Target, a DUF3291 domain-containing protein: MLLSEYDERKIDLPYKMIVSLTKIELRTYSKLPAFFKFNGQIIQEIKQSNCVQFKVTGNWNLKVWYTMSLWQSEQDLLDFYRNGTHREAMKQATFFSQNMHTTRIESAQLISWKAAKKTLQSTENQPKNYKNKQ

Starting binder, a nanobody (VHH): EVQLVESGGGLVQPGGSLRLSCTTSTSPLSLLEVGWYRQAPGKQRELVASITNGGILEYADSMKGRFTISRDNARNTVFLEMNNLTTEDTAVYYCNADKLTGGGELILYWGQGTQVTVSS

The predicted pose of the binder on its target:
């Protein structure tokens, strides 16, 4: 989401690990099959990337979904975002989602879902300064 | 947390065979979908083979006929039989498992990997 603001230079400090947090809100319950198909594709892409660890969960009504992914470096995360297969999959996300918010934090391990949701909520309410397309 | 331990890697001559093992702890293998992935230096990690807890198999196209994945739930072990190896099979082989927790989250786990080197 903020990728246009990043310098694409390599990260020189390999122990600065990154956790990417994403919140996805479905338009309606009838979009669950499309979401599950998309989620399956993303999980396969994750398994073939440099991602170190990954979790996904839904809220009780299955309308809001959260992911966390752990990466050895910001460059590894950026390479994943720029993958042509991933970019094509993300274009399909507008079919089933009404809102998607992503943020990243510096962490050597995945965090609790409580902390992840709090971080996503606090950054979701910030004005967007970048005018980037998803 | 699921711990995965790979073993069975090593040095083998071209045309040779190896059997890799992935043993799970802390969770019964019968509840997991397990796959083998590999990563050669400078390359992306790629699927080799996977097996669901229901026994459905998937192989990368280049591995068909040479590699066989199987599971032994009683021993909490998934095997990868690799035959007719070539130098292009040289890589670190990783075991991966998907776990669905009681809280409804899906978590991916990786082992530390086992080195396979094919060299004459």
């Amino acid at each position: 989401m903020l990728l246009s603001e990043y310098d694409e230079r390599k990260i020189d400090l390999p122990y600065k690990m990154i956790v990417s947090l994403t919140k996805i809100e479905l338009r309606t319950y009838s979009k669950l099959p499309a979401f599950f198909k998309f989620n399956g594709q993303i999980i396969q892409e994750i398994k073939q990337s440099n991602c170190v660890q990954f979790k996904v969960t839904g809220n009780w009504n299955l309308k809001v979904w959260y992911t966390m992914s752990l990466w050895q470096s910001e460059q590894d995360l950026l390479d994943f975002y720029r993958n042509g297969t991933h970019r094509e999959a993300m274009k399909q996300a507008t079919f089933f989602s009404q809102n998607m918010h992503t943020t990243r934090i510096e962490s050597a391990q995945l965090i609790s879902w409580k902390a992840a949701k709090k971080t996503l909520q606090s950054t979701e309410n910030q004005p967007k300064n970048y005018k980037n397309k998803q | 947390e699921v711990q995965l331990v790979e073993s069975g890697g090593g040095l083998v001559q071209p045309g040779g065979s190896l059997r890799l093992s992935c043993t799970t702890s802390t969770s019964p293998l019968s509840l997991l979908e397990v796959g083998w992935y590999r990563q050669a230096p400078g390359k992306q990690r790629e699927l080799v083979a996977s097996i669901t807890n229901g026994g459905i198999l998937e192989y990368a196209d280049s591995m068909k006929g040479r590699f066989t994945i199987s599971r032994d739930n009683a021993r909490n072990t998934v095997f990868l039989e690799m035959n007719n190896l070539t130098t292009e099979d040289t890589a670190v082989y990783y075991c991966n498992a998907d776990k669905l927790t009681g809280g409804g989250e899906l978590i991916l786990y990786w082992g530390q990997g086992t080195q396979v080197t094919v060299s004459s």

The site comprised a target helix carrying Ile43, Lys47 and Gln48, a short loop containing Asn50, a strand running from Val52 to Thr57, and Trp113 from another helix. The nanobody's CDR3 paired with the strand through backbone hydrogen bonds, while its framework residues Tyr37, Gln39, Arg45 and Trp110 met the first helix and the loop. Numbering is sequential along each chain and follows no antibody scheme.

All structures, and the direction of every change in binding, were computed predictions that no measurement confirmed. Each design was made from and compared with the best one so far, called the reference.

The first design changed Leu108 to Tyr in CDR3. The leucine had rested against target Ile43, Lys47 and Phe54, sharing a backbone hydrogen bond with Phe54. The predicted effect was strongly negative. The binder could not be placed reliably, perhaps because a long, rigid ring did not fit between helix and strand.

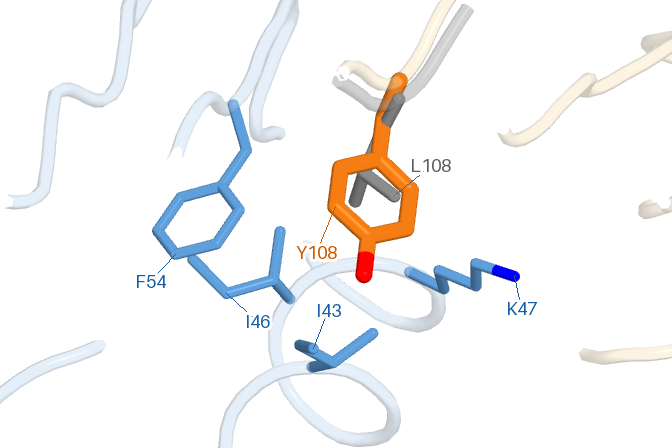
Leu108 to Tyr, with the old side chain gray, the new one orange, and target Ile43, Ile46, Lys47 and Phe54 blue. The close-ups each come from a single predicted structure, whose polar contacts are dashed; only those that persist from model to model count as bonds in the text.

Glu105 to Trp replaced a CDR3 residue that formed a salt bridge with target Lys55, touched Thr57 and hydrogen-bonded to Trp113. Here too the predicted effect was large and negative. No dependable binding geometry emerged, and either the lost charge or the added bulk could have been responsible.

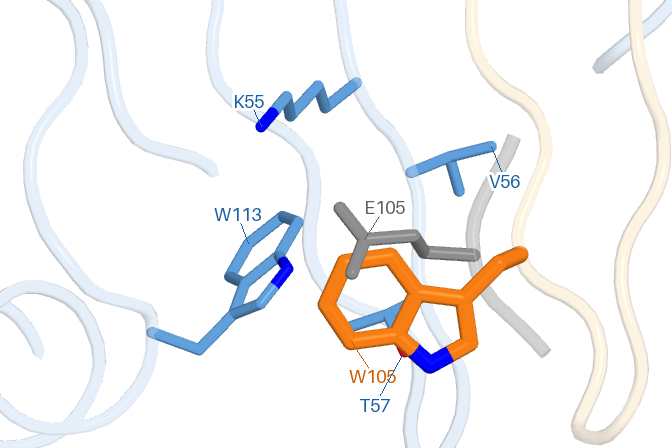
Glu105 to Trp, beside target Lys55, Val56, Thr57 and Trp113.

Next came Leu106 to Trp, at a CDR3 position that met target Val56 through both packing and a backbone hydrogen bond. The change had a sharply negative predicted effect. With the complex left uncertain, it was only a guess that the broad indole disturbed the strand pairing.

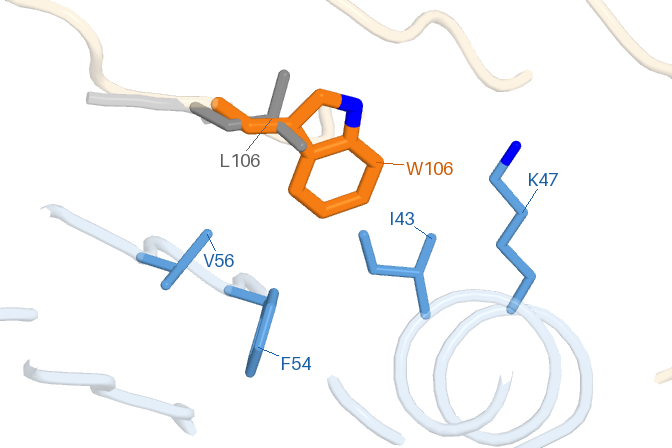
Leu106 to Trp, with target Ile43, Lys47, Phe54 and Val56.

At the base of CDR3, Asn96 to Arg altered a residue that only grazed target Lys47. The prediction was strongly negative, with no trustworthy placement of the binder. A long, positively charged side chain may have crowded and repelled the lysine.

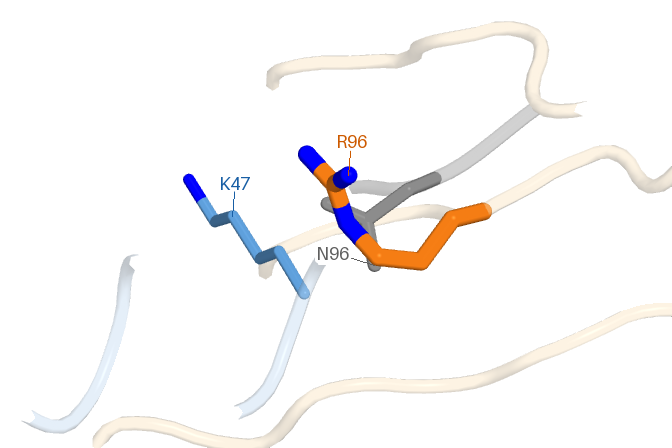
Asn96 to Arg, near target Lys47.

Ile107 to Tyr changed the CDR3 side chain lying against target Lys55. Its predicted effect was negative by a wide margin. The model was too uncertain to supply new contacts, but the ring may have fitted beside the lysine less well than the compact isoleucine.

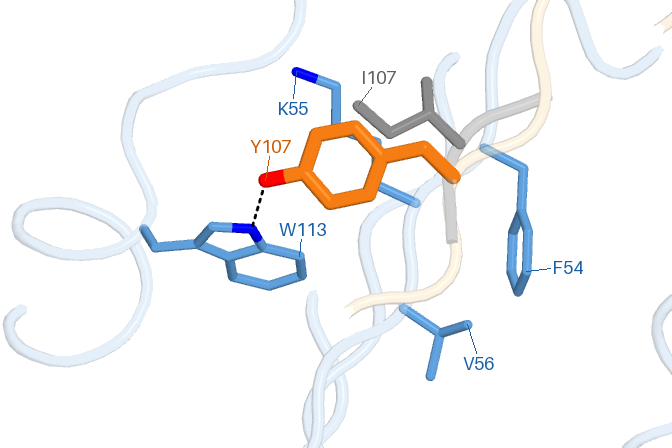
Ile107 to Tyr, with target Phe54, Lys55, Val56 and Trp113.

Leu108 to Trp returned to the leucine nestled among target Ile43, Lys47 and Phe54. A large negative effect was predicted, and the binding geometry was unresolved. Together with the tyrosine result, this suggested limited room at position 108.

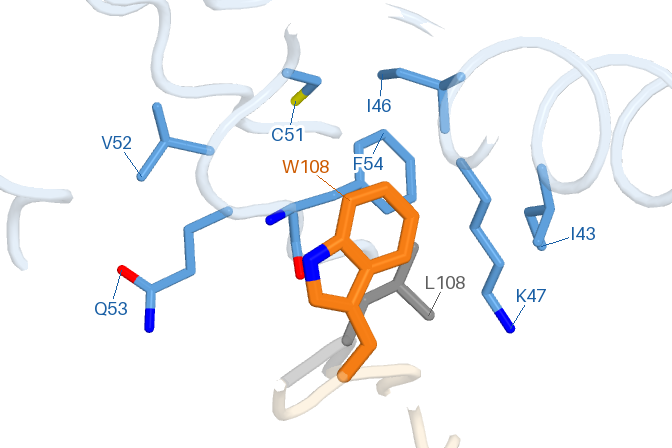
Leu108 to Trp, among target Ile43, Ile46, Lys47 and Cys51 through Phe54.

Glu105 to Phe put a nonpolar ring in place of the carboxylate that engaged target Lys55 and Trp113. The predicted effect was heavily negative, and no credible complex resulted. Neither aromatic tried here could form a salt bridge, which pointed to a need for glutamate's polar interactions.

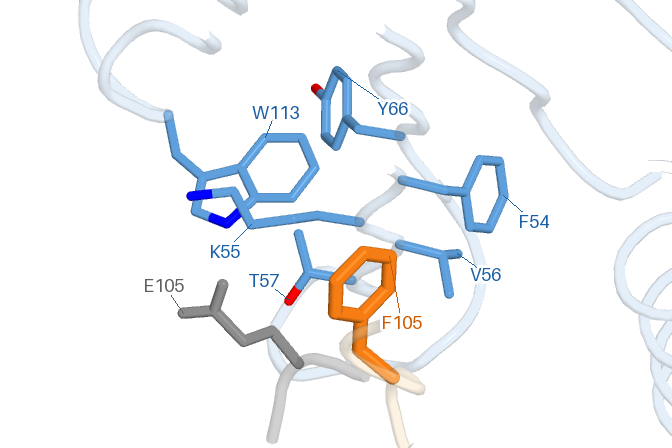
Glu105 to Phe, overlaid on the reference pose, with target Lys55, Thr57, Tyr66 and Trp113.

Leu106 to Tyr revisited the leucine paired with target Val56. The predicted effect was positive, and this design became the reference. Tyr106 kept the packing and backbone hydrogen bond with Val56 and also reached target Ile43 and Phe54. Elsewhere, binder Glu33 gained a salt bridge with target Lys47, and binder Trp110 met target Val52. A single ring plausibly covered more of the hydrophobic patch than leucine did, while fitting where the wider tryptophan could not.

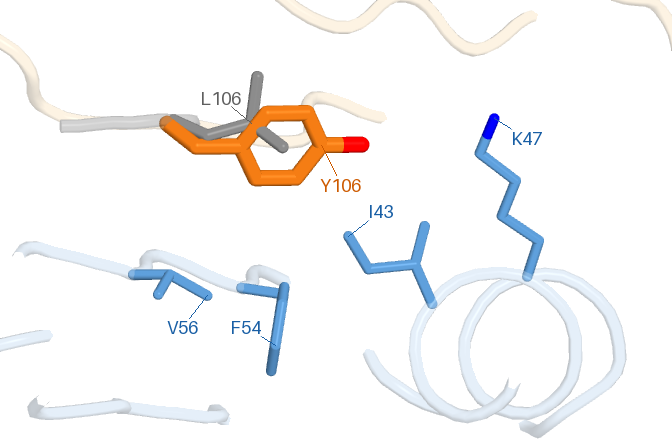
Leu106 to Tyr, with target Ile43, Lys47, Phe54 and Val56.

With Tyr106 carried forward, Leu108 to Val shortened a side chain that now touched target Lys47 and Phe54. The predicted effect was about neutral, so the reference kept leucine. Valine preserved both contacts and the backbone hydrogen bond to Phe54. Target Lys47 gained a hydrogen bond from binder Asn96 but lost its bridge to Glu33, while binder Glu105 and Tyr106 stopped packing against target Trp113 and Phe54, respectively. Position 108 seemed to accept a smaller aliphatic residue much more readily than an aromatic one.

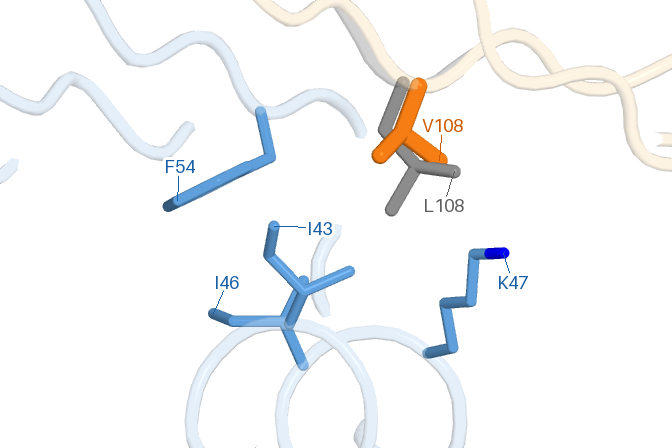
Leu108 to Val, with target Ile43, Ile46, Lys47 and Phe54.

Asn96 to Asp introduced an acid where the amide had brushed target Lys47. This was strongly negative in the prediction, leaving the binder's position in doubt. The slight original contact did not explain why, although the arginine and aspartate results together suggested that neither charge was welcome.

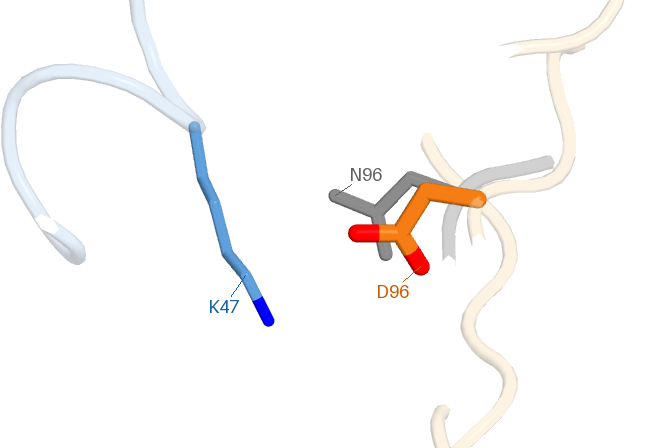
Asn96 to Asp, near target Lys47.

Ile107 to Asp exchanged the hydrophobic neighbor of target Lys55 for a short acid. The predicted effect was large and negative. Asp107 still touched the lysine but formed no salt bridge with it. Binder Glu105 lost its own bridge to Lys55 and its packing against target Trp113, and binder Glu33 lost its bridge to target Lys47. The added acid may have disturbed an existing charge pair while offering less nonpolar surface.

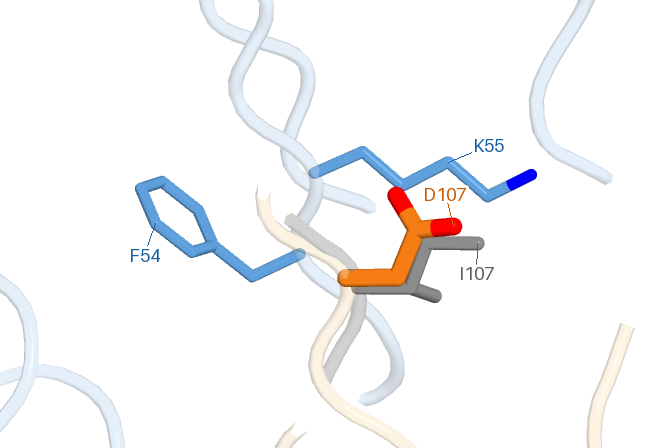
Ile107 to Asp, beside target Phe54 and Lys55.

In CDR3, Asp98 to Tyr replaced a salt bridge partner of target Lys47. The design showed a strongly negative predicted effect and could not be positioned with confidence. Loss of the charge pair was a likely cause, though the ring's size could also have mattered.

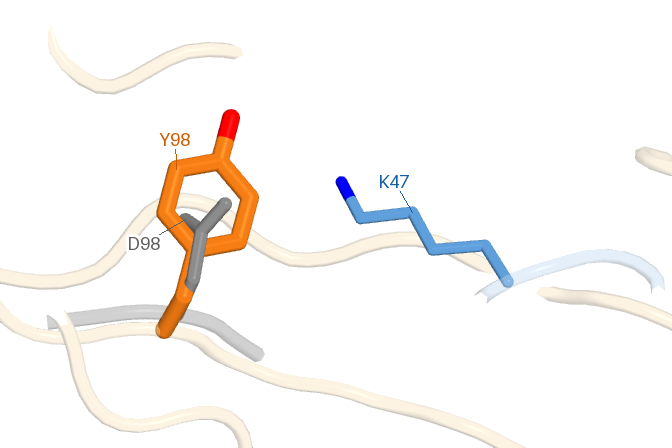
Asp98 to Tyr, overlaid on the reference pose, with target Lys47.

Ile107 to Ser put a small polar residue where isoleucine had leaned on target Lys55. The predicted effect was negative, though less so than with aspartate. Serine kept the lysine contact and binder Glu105 gained one with target Thr57, while the bridge from binder Glu33 to target Lys47 disappeared. Serine probably covered the lysine's hydrocarbon stem less well than isoleucine.

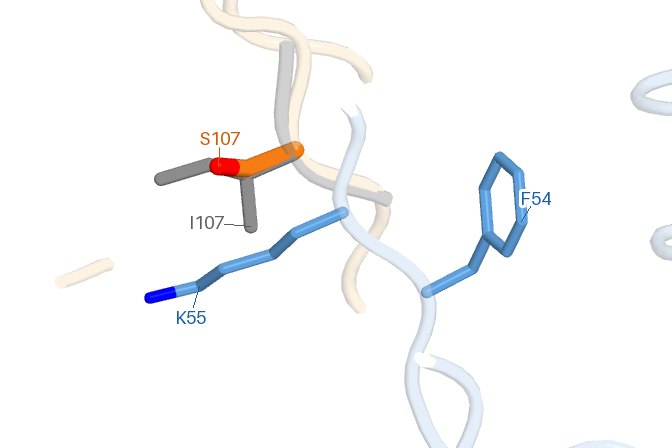
Ile107 to Ser, beside target Phe54 and Lys55.

Tyr106 to Asp swapped out the ring spanning target Ile43, Phe54 and Val56. A sharply negative effect was predicted, without a reliable model of the complex. A carboxylate on this nonpolar patch would presumably shed water with little in return.

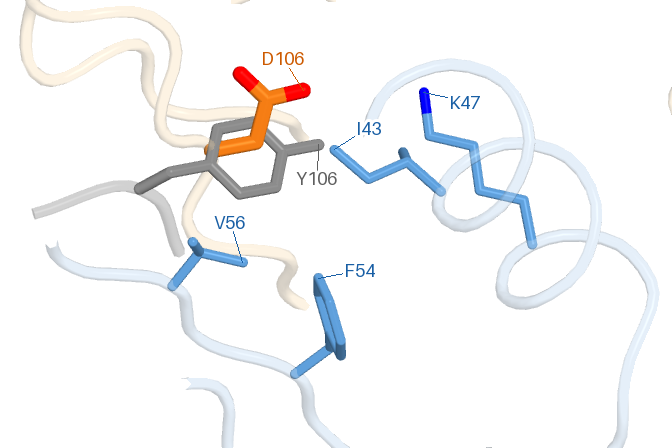
Tyr106 to Asp, overlaid on the reference pose, with target Ile43, Lys47, Phe54 and Val56.

Gly104 to Ala added a methyl group to a CDR3 residue in marginal contact with target Val56 and Thr57. The prediction came out negative. Ala104 made a backbone hydrogen bond with target Gly58 and touched Trp65, but binder Glu105 lost its bridge to target Lys55 and its packing against Trp113. Binder Glu33 also lost its bridge to target Lys47. Glycine may have allowed a loop shape that positioned Glu105, which the new contacts did not make up for.

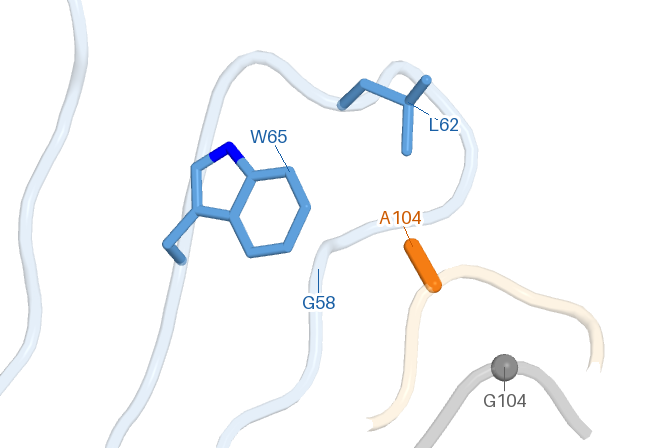
Gly104 to Ala, with target Gly58, Leu62 and Trp65.

Ile107 to Glu placed a longer acid at the position touching target Lys55. Its predicted effect was negative. Glu107 lay against the lysine without a salt bridge, and the same interactions of binder Glu33 and Glu105 were lost as with aspartate. The extra methylene may have preserved some packing, which would account for the smaller penalty.

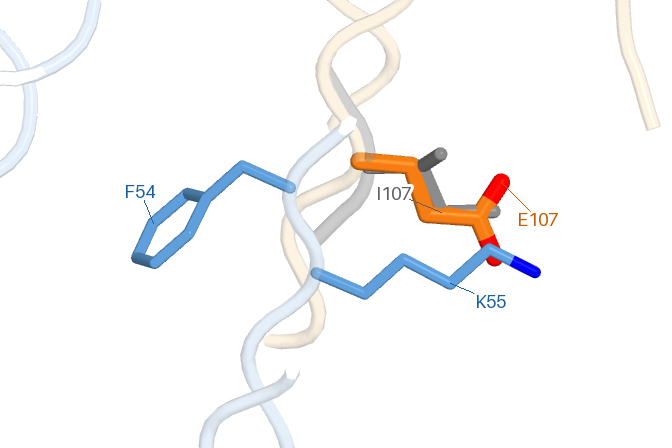
Ile107 to Glu, beside target Phe54 and Lys55.

In CDR1, Glu33 to Leu replaced an acid that formed a salt bridge with target Lys47 in the reference. The change had a positive predicted effect and joined Tyr106 in the new reference. Leu33 only skimmed the lysine, while binder Leu108 regained contact with target Ile43 and binder Tyr106 lost contact with target Phe54. These shifts did not clearly explain the gain. Possibly, with binder Asp98 already pairing with Lys47, a second acid cost more to desolvate than it returned.

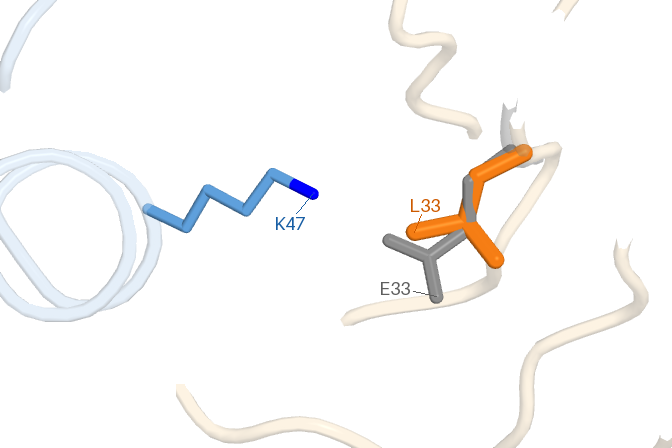
Glu33 to Leu, near target Lys47.

On that background, Asp98 to Asn turned the acid paired with target Lys47 into a neutral amide of similar size. The predicted effect was strongly negative, and no convincing arrangement of the two proteins emerged. Since the shape hardly changed, charge was probably what position 98 needed, consistent with the tyrosine result.

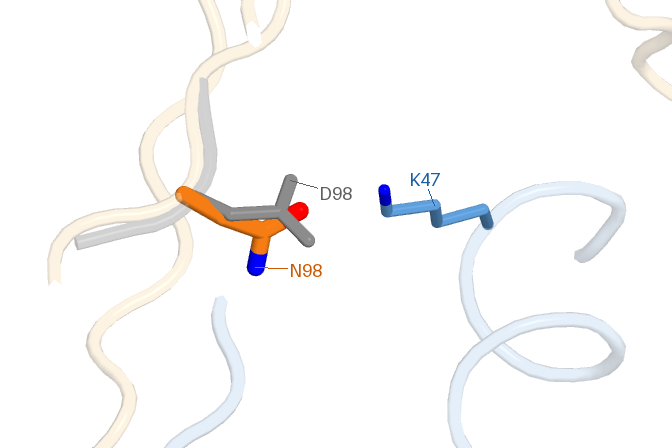
Asp98 to Asn, overlaid on the reference pose, with target Lys47.

The best design overall combined Leu106 to Tyr with Glu33 to Leu: EVQLVESGGGLVQPGGSLRLSCTTSTSPLSLLLVGWYRQAPGKQRELVASITNGGILEYADSMKGRFTISRDNARNTVFLEMNNLTTEDTAVYYCNADKLTGGGEYILYWGQGTQVTVSS

Relative to the start, the predicted effect on binding was strongly positive, and the interface was modelled with moderate confidence.

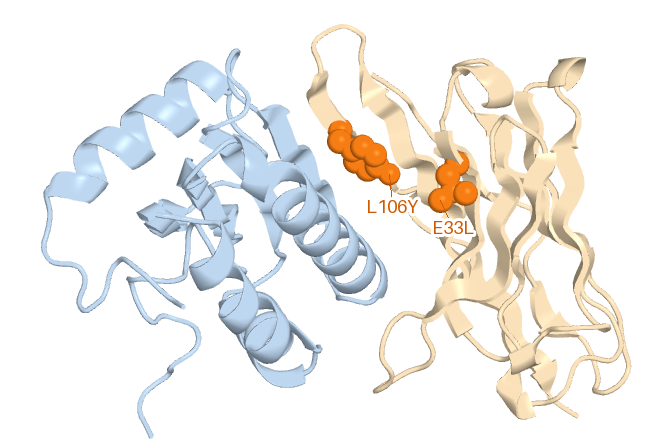
The whole final complex, with the target pale blue, the binder pale orange and the changed side chains, Leu33 and Tyr106, as orange spheres.

The predictions favored a CDR3 whose positions 106 and 108 paired through their backbones with target Val56 and Phe54. Tyrosine suited 106, on the hydrophobic patch around target Ile43 and Val56, and leucine or valine suited 108. Isoleucine was preferred at 107, against target Lys55, and glycine at 104. Two binder acids appeared to anchor this stretch: Asp98 with target Lys47, and Glu105 with target Lys55 and Trp113. Nearby, the uncharged Asn96 and Leu33 were favored. The binder's Tyr37, Gln39, Gln44, Arg45 and Trp110 completed the interface along target Lys47, Gln48 and Asn50, but were never varied.

The predictions disfavored aromatics at binder positions 105, 107 and 108, tryptophan or aspartate at 106, serine at 107, either charge at 96, and loss of the charge at 98. Extra acids near the target's lysines also fared poorly. Each lysine seemed best served by one well-placed acidic partner, with nonpolar packing along its stem.